Client: How does a binder cover a site where two tryptophans lie among polar side chains such as glutamine, serine and lysine? My target is a winged helix-turn-helix domain-containing protein from Bacteroidales, and my binder is a nanobody.

Target sequence: MNRNEIGVNAGKVWQLLSNNEKWSYGLLKRKSGLKDKELGAALGWLSRESKIEFDQCDEELYVYLCVNVYIG

Starting nanobody: EVQLVESGGGVVQPGRSLRLSCAASGFTISNYVMHWVRQAPGKGLEWIGWIFLGGNTNYNPSLKSLVTISRDDSTNTLYLQMNSLRAEDTAIYYCARHDFFGPGNEPDYWGKGTLVTVSS

A model of the two together, with the target as the first chain:
């Protein structure tokens, strides 16, 4: 797994999240088709670039976009 | 120099269709996420949708059935097809560039906008 692969995977995850819903980690893994290492790296990259937020609710980790454009 | 120039706006009758264009210069459109956003009179910005680097699109769920975003890489032009227009679709329509590899989700360049008026 290299930097280019992490970027491609980050793009894939970002596109899933762009429906403006909160996604559980499990759902993201299933829909992205990424293994844990790949998904973790993609989420790390997205988080470092300020594209996503995390919400820990009980034992579930949820992920969603930082919205910068109005959704009215 | 980066420029985005929207065109195709004007006065149209309800129920008609309209295609807007956004001519991009100073960069290669397929290397960026491109957005369409509109602003109705007295309202805030409403996101319409985007087209990703590889050509995948995503839309505001409330507008999904009415709009289609496409892009012509050979002419470096972004398009917005709008169908079954209604009075509430009256707005200034903007295209915007978003550097996916930069921080955040905010577009870094915006066009001046093109006015669409839906009126009898």
């Amino acid at each position: 797994m290299n930097r280019n692969e992490i970027g491609v995977n980050a793009g894939k995850v970002w596109q899933l999240l762009s429906n403006n819903e909160k996604w559980s980690y499990g759902l993201l893994k299933r829909k992205s088709g990424l293994k844990d290492k790949e998904l973790g790296a993609a989420l790390g990259w997205l988080s470092r670039e300020s594209k996503i937020e995390f919400d820990q609710c009980d034992e579930e980790l949820y992920v969603y976009l930082c919205v910068n454009v109005y959704i009215g | 120099e980066v420029q985005l120039v929207e065109s195709g706006g004007g006065v149209v009758q309800p129920g008609r269709s309209l295609r807007l264009s956004c001519a991009a210069s100073g960069f290669t459109i397929s290397n960026y996420v491109m957005h369409w956003v509109r602003q109705a009179p007295g309202k805030g910005l409403e996101w319409i949708g985007w087209i990703f680097l590889g050509g995948n699109t995503n839309y505001n769920p409330s507008l999904k059935s009415l709009v289609t975003i496409s892009r012509d890489d050979s002419t470096n032009t972004l398009y917005l097809q709008m169908n079954s227009l209604r009075a509430e679709d009256t707005a200034i329509y903007y295209c915007a560039r978003h550097d996916f590899f930069g921080p955040g989700n905010e577009p870094d360049y915006w066009g001046k906008g093109t006015l669409v008026t839906v009126s009898s």

Consultant: It has to shield the rings from water while giving the polar groups partners for hydrogen bonds. All the structures here are models of the complex, and every outcome is predicted from them rather than measured. Numbering is sequential along each chain, not by an antibody scheme.

At the start, the binder's CDR2 loop meets the target helix bearing Gly11, Trp14, Gln15 and Ser18, while CDR3 reaches target Trp14, Trp45, Glu49 and Lys51. Each design is built from and compared with the parent sequence, meaning the best one so far. All replacements are in the binder.

Client: What happens with Phe52Asp and Asn58Thr in CDR2, plus Pro103Gln in CDR3?

Consultant: The predicted effect is negative. In the parent, Phe52 rests on target Gly11, Trp14 and Gln15, Asn58 hydrogen-bonds to target Ser18, and Pro103 only grazes the surface. The variant has no reliable modeled placement. A carboxylate probably suits the ring's packing site poorly, but the three effects cannot be separated.

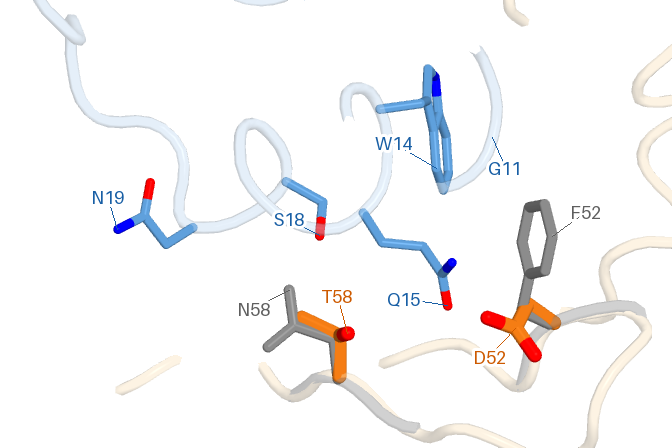
Phe52Asp and Asn58Thr are overlaid on the parent's pose near target Gly11, Trp14, Gln15 and Ser18, with old side chains gray, new ones orange and target residues blue. Only one of the repeated predictions is pictured each time, with dashes for its possible hydrogen bonds; the text counts only contacts that most of the models share.

Client: And Trp50Tyr, in CDR2?

Consultant: This is a poorer predicted binder. Trp50 spans target Trp14, Gln15 and Ser18, and with tyrosine the docking becomes uncertain. In this sequence, the smaller ring may cover too little of the helix.

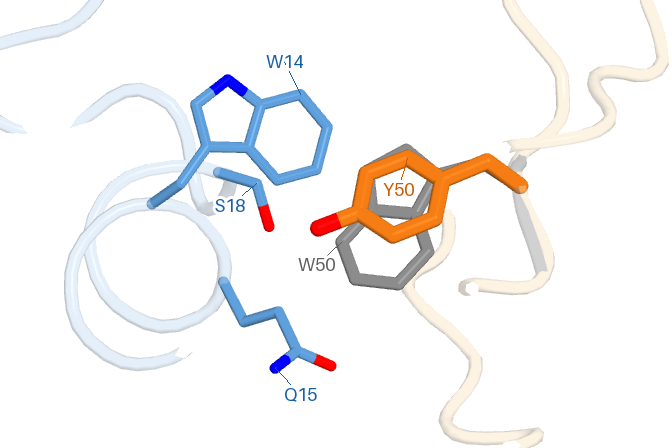
Trp50Tyr is overlaid on the parent's pose beside target Trp14, Gln15 and Ser18.

Client: What about Phe100Trp with Glu106Gln, both in CDR3?

Consultant: The pair is computed to be unfavorable. Phe100 sits among target Gly11, Trp14, Trp45 and Lys51, whereas Glu106 hardly reaches target Asn68. No dependable complex emerges, so it is only an inference that tryptophan is too bulky for that pocket.

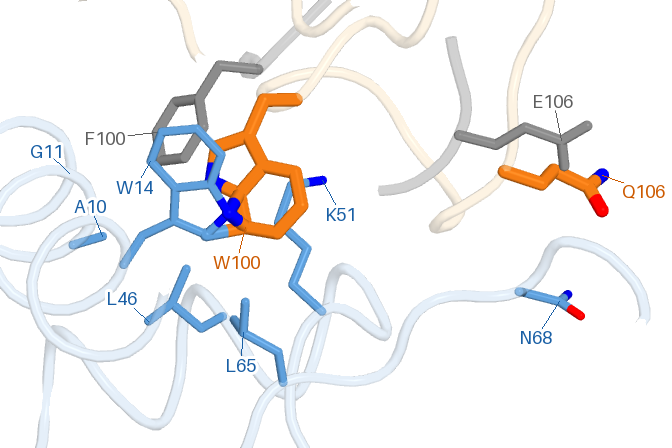
Phe100Trp and Glu106Gln are shown with target Gly11, Trp14, Lys51 and Asn68.

Client: How does His98Tyr in CDR3 fare?

Consultant: Its predicted effect is negative. His98 lies against target Trp14. The tyrosine variant cannot be placed with confidence, and the contacts do not explain why.

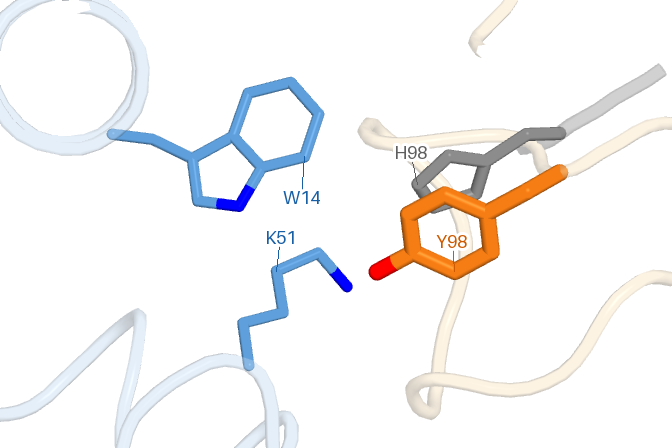
His98Tyr appears beside target Trp14 and Lys51.

Client: Suppose CDR3 takes Phe100Tyr, Gly102Ser and Glu106Asp.

Consultant: That gives a poorer predicted binder, with no trustworthy pose. In the parent, the backbones of Phe100 and Gly102 both hydrogen-bond to target Lys51. Burying a hydroxyl in the largely nonpolar pocket around Phe100 could be costly, though either accompanying replacement may contribute.

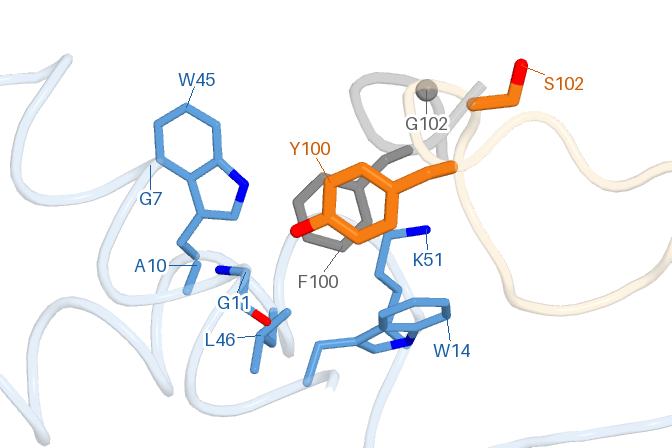
Phe100Tyr and Gly102Ser are drawn with target Gly11, Trp14, Trp45 and Lys51.

Client: And Gly102Ala alone?

Consultant: It is computed to be favorable, and Ala102 enters the parent sequence. The backbone hydrogen bond to target Lys51 is present before and after, so the contacts do not account for the gain. Alanine might restrict the loop's flexibility.

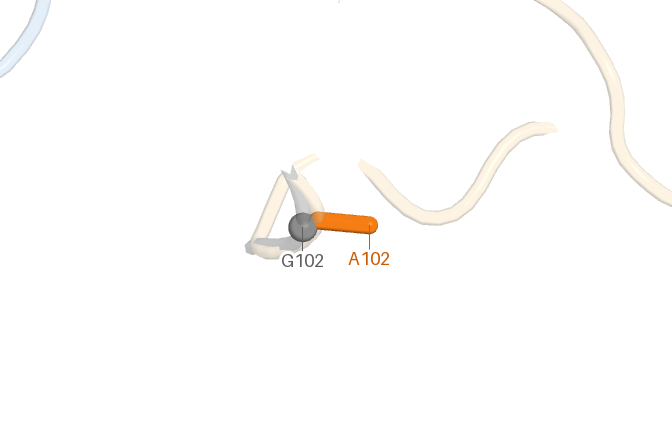
Gly102Ala is shown with no target residue near enough to draw.

Client: What does Trp50Tyr do together with Asn58Arg?

Consultant: This is a far better predicted binder, and both replacements are carried forward. Tyr50 still lies against target Trp14 and Ser18, gives up Gln15 and adds a hydrogen bond to Ser18. Where Asn58 bonds to target Ser18, the longer Arg58 bonds to the backbone of target Gln15.

The two may be complementary, with tyrosine taking over the serine as arginine reaches elsewhere. Trp50Tyr alone is unfavorable in the starting model, so its value appears to depend on the surrounding sequence.

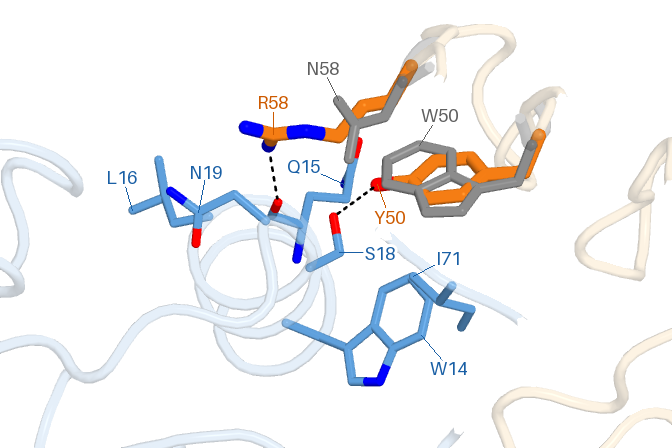
Trp50Tyr and Asn58Arg are shown near target Trp14, Gln15, Ser18 and Ile71.

Client: What about Arg58Asn with Gly104Pro in CDR3?

Consultant: The predicted effect is strongly negative, and the binder finds no convincing position. The arginine that bonds to target Gln15 is gone. Gly104 also makes backbone hydrogen bonds to target Glu49 and Lys51, which proline, rigid and lacking an amide hydrogen, could disrupt. Either change may be responsible.

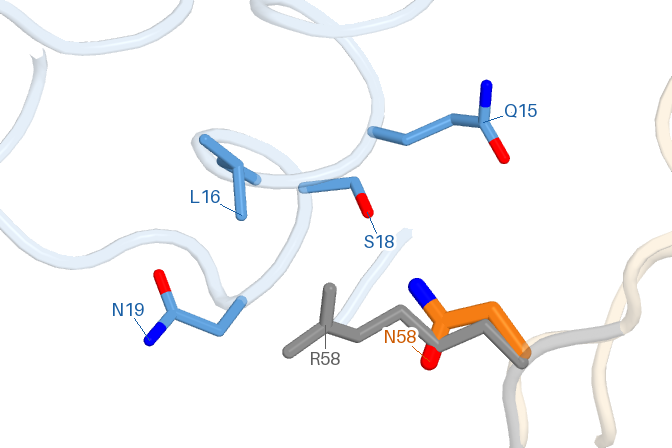
Arg58Asn is overlaid on the parent's pose near target Gln15, Leu16, Ser18 and Asn19.

Client: How does His98Tyr behave in the current parent?

Consultant: It is computed to be about neutral, so the parent keeps His98. Tyr98 preserves the contact with target Trp14 and adds a hydrogen bond to target Lys51. That bond may only repay the cost of taking polar groups out of water.

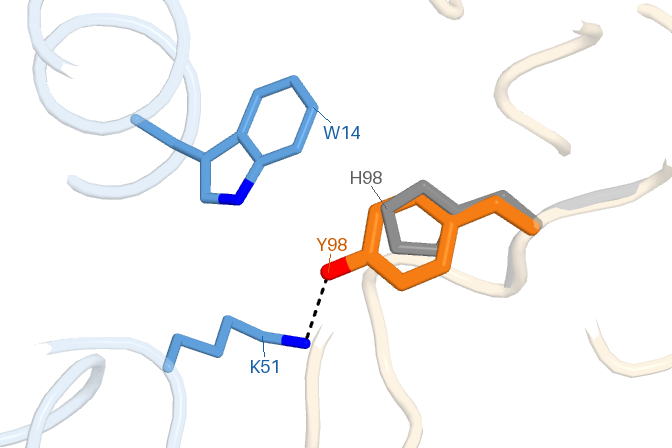
His98Tyr is drawn with target Trp14 and Lys51.

Client: And Arg58Asn with Asn105Gly in CDR3?

Consultant: That is a much poorer predicted binder, without a reliable pose. Asn105 hydrogen-bonds to target Trp14 and the Lys51 backbone, and lies against target Lys51 and Asn68. Glycine has no side chain to do this, but Arg58 is lost too, so the cause is unresolved.

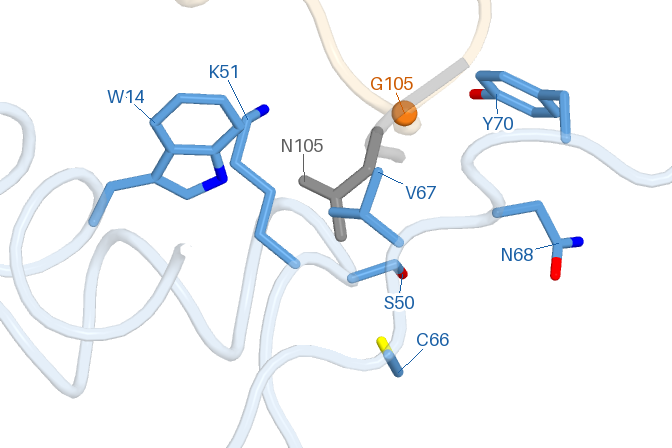
Asn105Gly is shown among target Trp14, Lys51, Cys66 and Asn68.

Client: What if Asn56His in CDR2 accompanies Asn105Ala?

Consultant: The combination is computed to be highly unfavorable, and its placement is again uncertain. Asn56 only brushes target Gln15, while alanine removes the hydrogen-bonding amide of Asn105. With Arg58 retained here, suspicion falls on position 105, although His56 could also interfere.

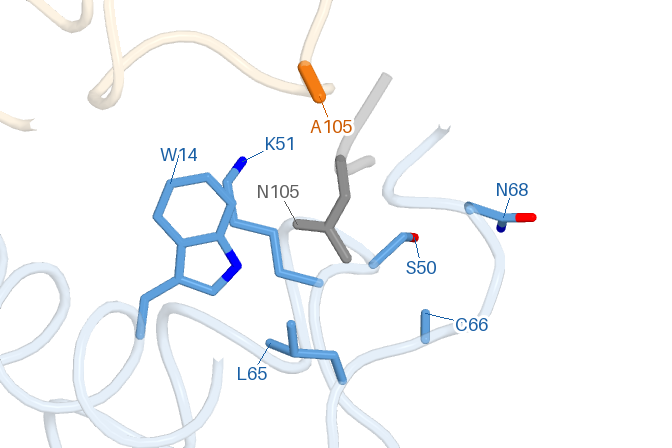
Asn105Ala appears with target Trp14, Lys51, Cys66 and Asn68.

Client: How about Gly54Asp in CDR2, with His98Tyr and Ala102Gly?

Consultant: The predicted effect is positive, and all three pass into the parent sequence. Gly54 has no consistent contact, whereas Asp54 hydrogen-bonds to target Gln15. Tyr98 again touches target Trp14 and bonds to Lys51, and Gly102 keeps the backbone bond to that lysine.

A carboxylate is a good acceptor for a glutamine amide, making Asp54 a plausible contributor, but this design does not isolate it.

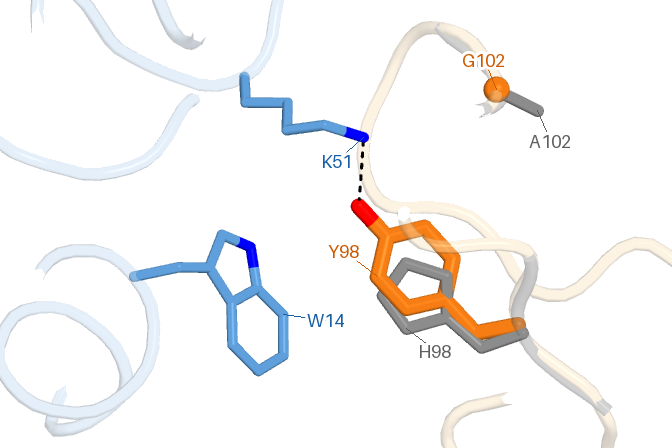
His98Tyr and Ala102Gly are shown with target Trp14 and Lys51.

Client: What follows from Tyr50Trp and Gly102Arg?

Consultant: The result is a poorer predicted binder. Trp50 adds contacts with target Gln15 and Tyr70, including a hydrogen bond to the latter, but lacks tyrosine's bond to Ser18. Arg102 retains the backbone bond to target Lys51.

Elsewhere, binder Asn56 and Arg58 gain bonds to target Gln15 and Ser18 respectively, while binder His35 and Trp47 lose contact with target Ile71. That lost packing may outweigh the new bonds, or Arg102 may be ill suited beside a lysine.

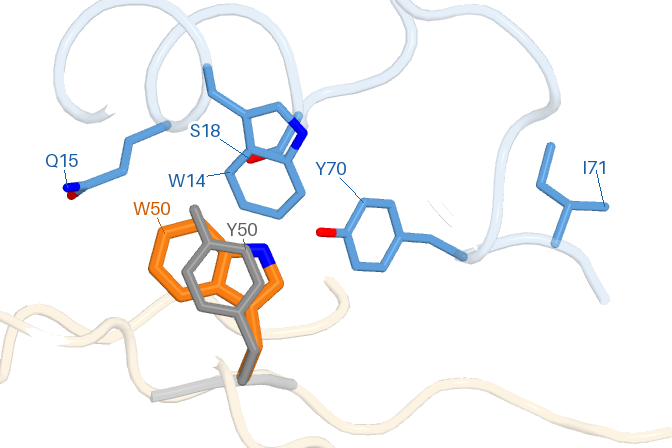
Tyr50Trp is drawn with target Trp14, Gln15, Ser18, Tyr70 and Ile71.

Client: And Asp54Gly with Phe100Gln?

Consultant: These are computed to be very unfavorable, leaving no credible pose. In this parent, Phe100 nestles among target Ala10, Gly11, Trp14, Trp45, Leu46 and Lys51. Flexible, polar glutamine probably fills that pocket badly, though the bond from Asp54 to target Gln15 is removed as well.

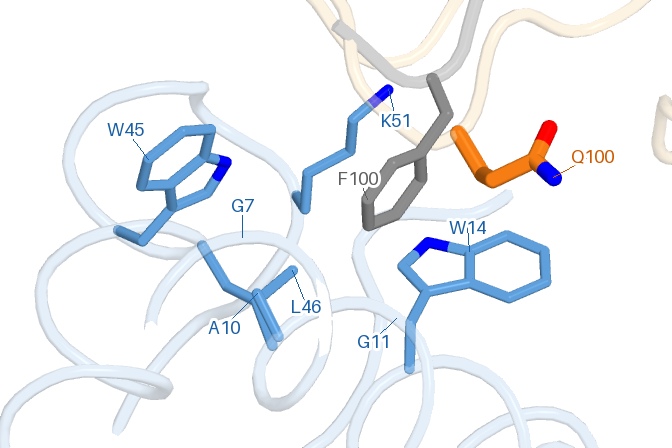
Phe100Gln is shown amid target Ala10, Gly11, Trp14, Trp45, Leu46 and Lys51.

Client: What about Phe101Tyr and Pro103Arg in CDR3?

Consultant: Predicted binding is essentially unchanged, and the parent stays. Either ring at 101 rests on target Trp45. Pro103 scarcely meets the target, whereas Arg103 hydrogen-bonds to target Ser50 and the Arg48 backbone. It also approaches the positive charge of Arg48, so repulsion may cancel the benefit.

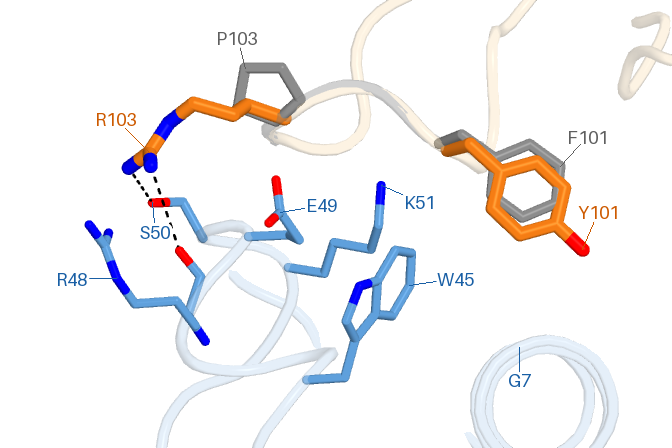
Pro103Arg and Phe101Tyr appear near target Trp45, Arg48 and Ser50.

Client: What does Arg58Gly do by itself?

Consultant: Its predicted effect is negative. Gly58 makes no steady contact, so the bond to the target Gln15 backbone disappears. Binder Asp54 also loses its bond to Gln15, and binder Tyr50 shifts its bond from Ser18 to Gln15. This single replacement suggests that Arg58 helps organize the neighboring contacts.

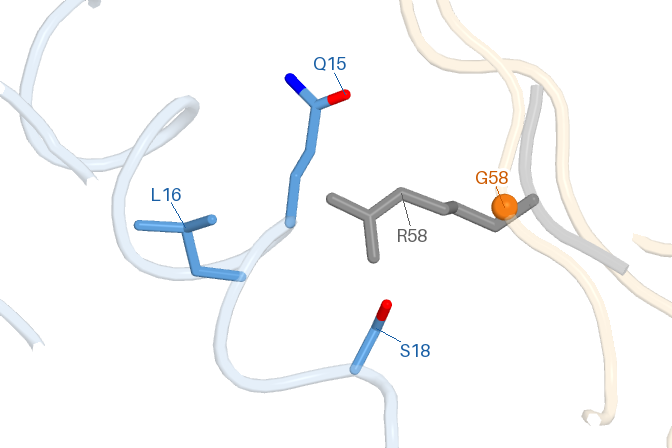
Arg58Gly is shown beside target Gln15, Leu16 and Ser18.

Client: Which design is best overall?

Consultant: The one carrying Trp50Tyr, Gly54Asp, Asn58Arg and His98Tyr, with position 102 back at glycine. It is a far better predicted binder than the start, and its interface is modeled with confidence.

Its sequence: EVQLVESGGGVVQPGRSLRLSCAASGFTISNYVMHWVRQAPGKGLEWIGYIFLDGNTRYNPSLKSLVTISRDDSTNTLYLQMNSLRAEDTAIYYCARYDFFGPGNEPDYWGKGTLVTVSS

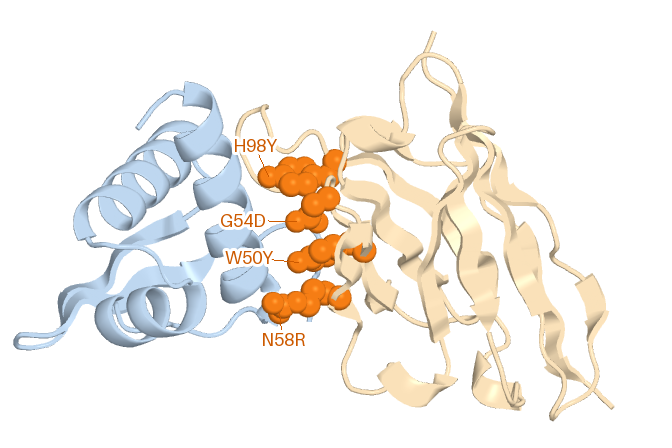
The whole final complex shows the target in pale blue and the binder in pale orange, with side chains that differ from the start as orange spheres.

Client: So what does this target want from a binder?

Consultant: The predictions favor aromatic packing bordered by hydrogen bonds. In CDR3, that means Phe100 in the pocket by target Trp14 and Trp45, phenylalanine or tyrosine at 101, Gly104 for backbone bonds, and the Asn105 amide for target Trp14 and the nearby backbone. Position 102 suits glycine or alanine, and 98 accepts histidine or, depending on context, tyrosine.

In CDR2, they favor Phe52 against the helix, Tyr50 bonding to target Ser18 when Arg58 is present, and Arg58 and Asp54 engaging target Gln15. Binder His35 and Trp47 cover target Ile71.

They disfavor removing Arg58 and, on the weaker evidence of combined replacements, a charge at 52, larger or more polar residues at 100, proline at 104 and a shortened side chain at 105. An extra hydrogen bond does not assure better predicted binding, particularly when it brings like charges together.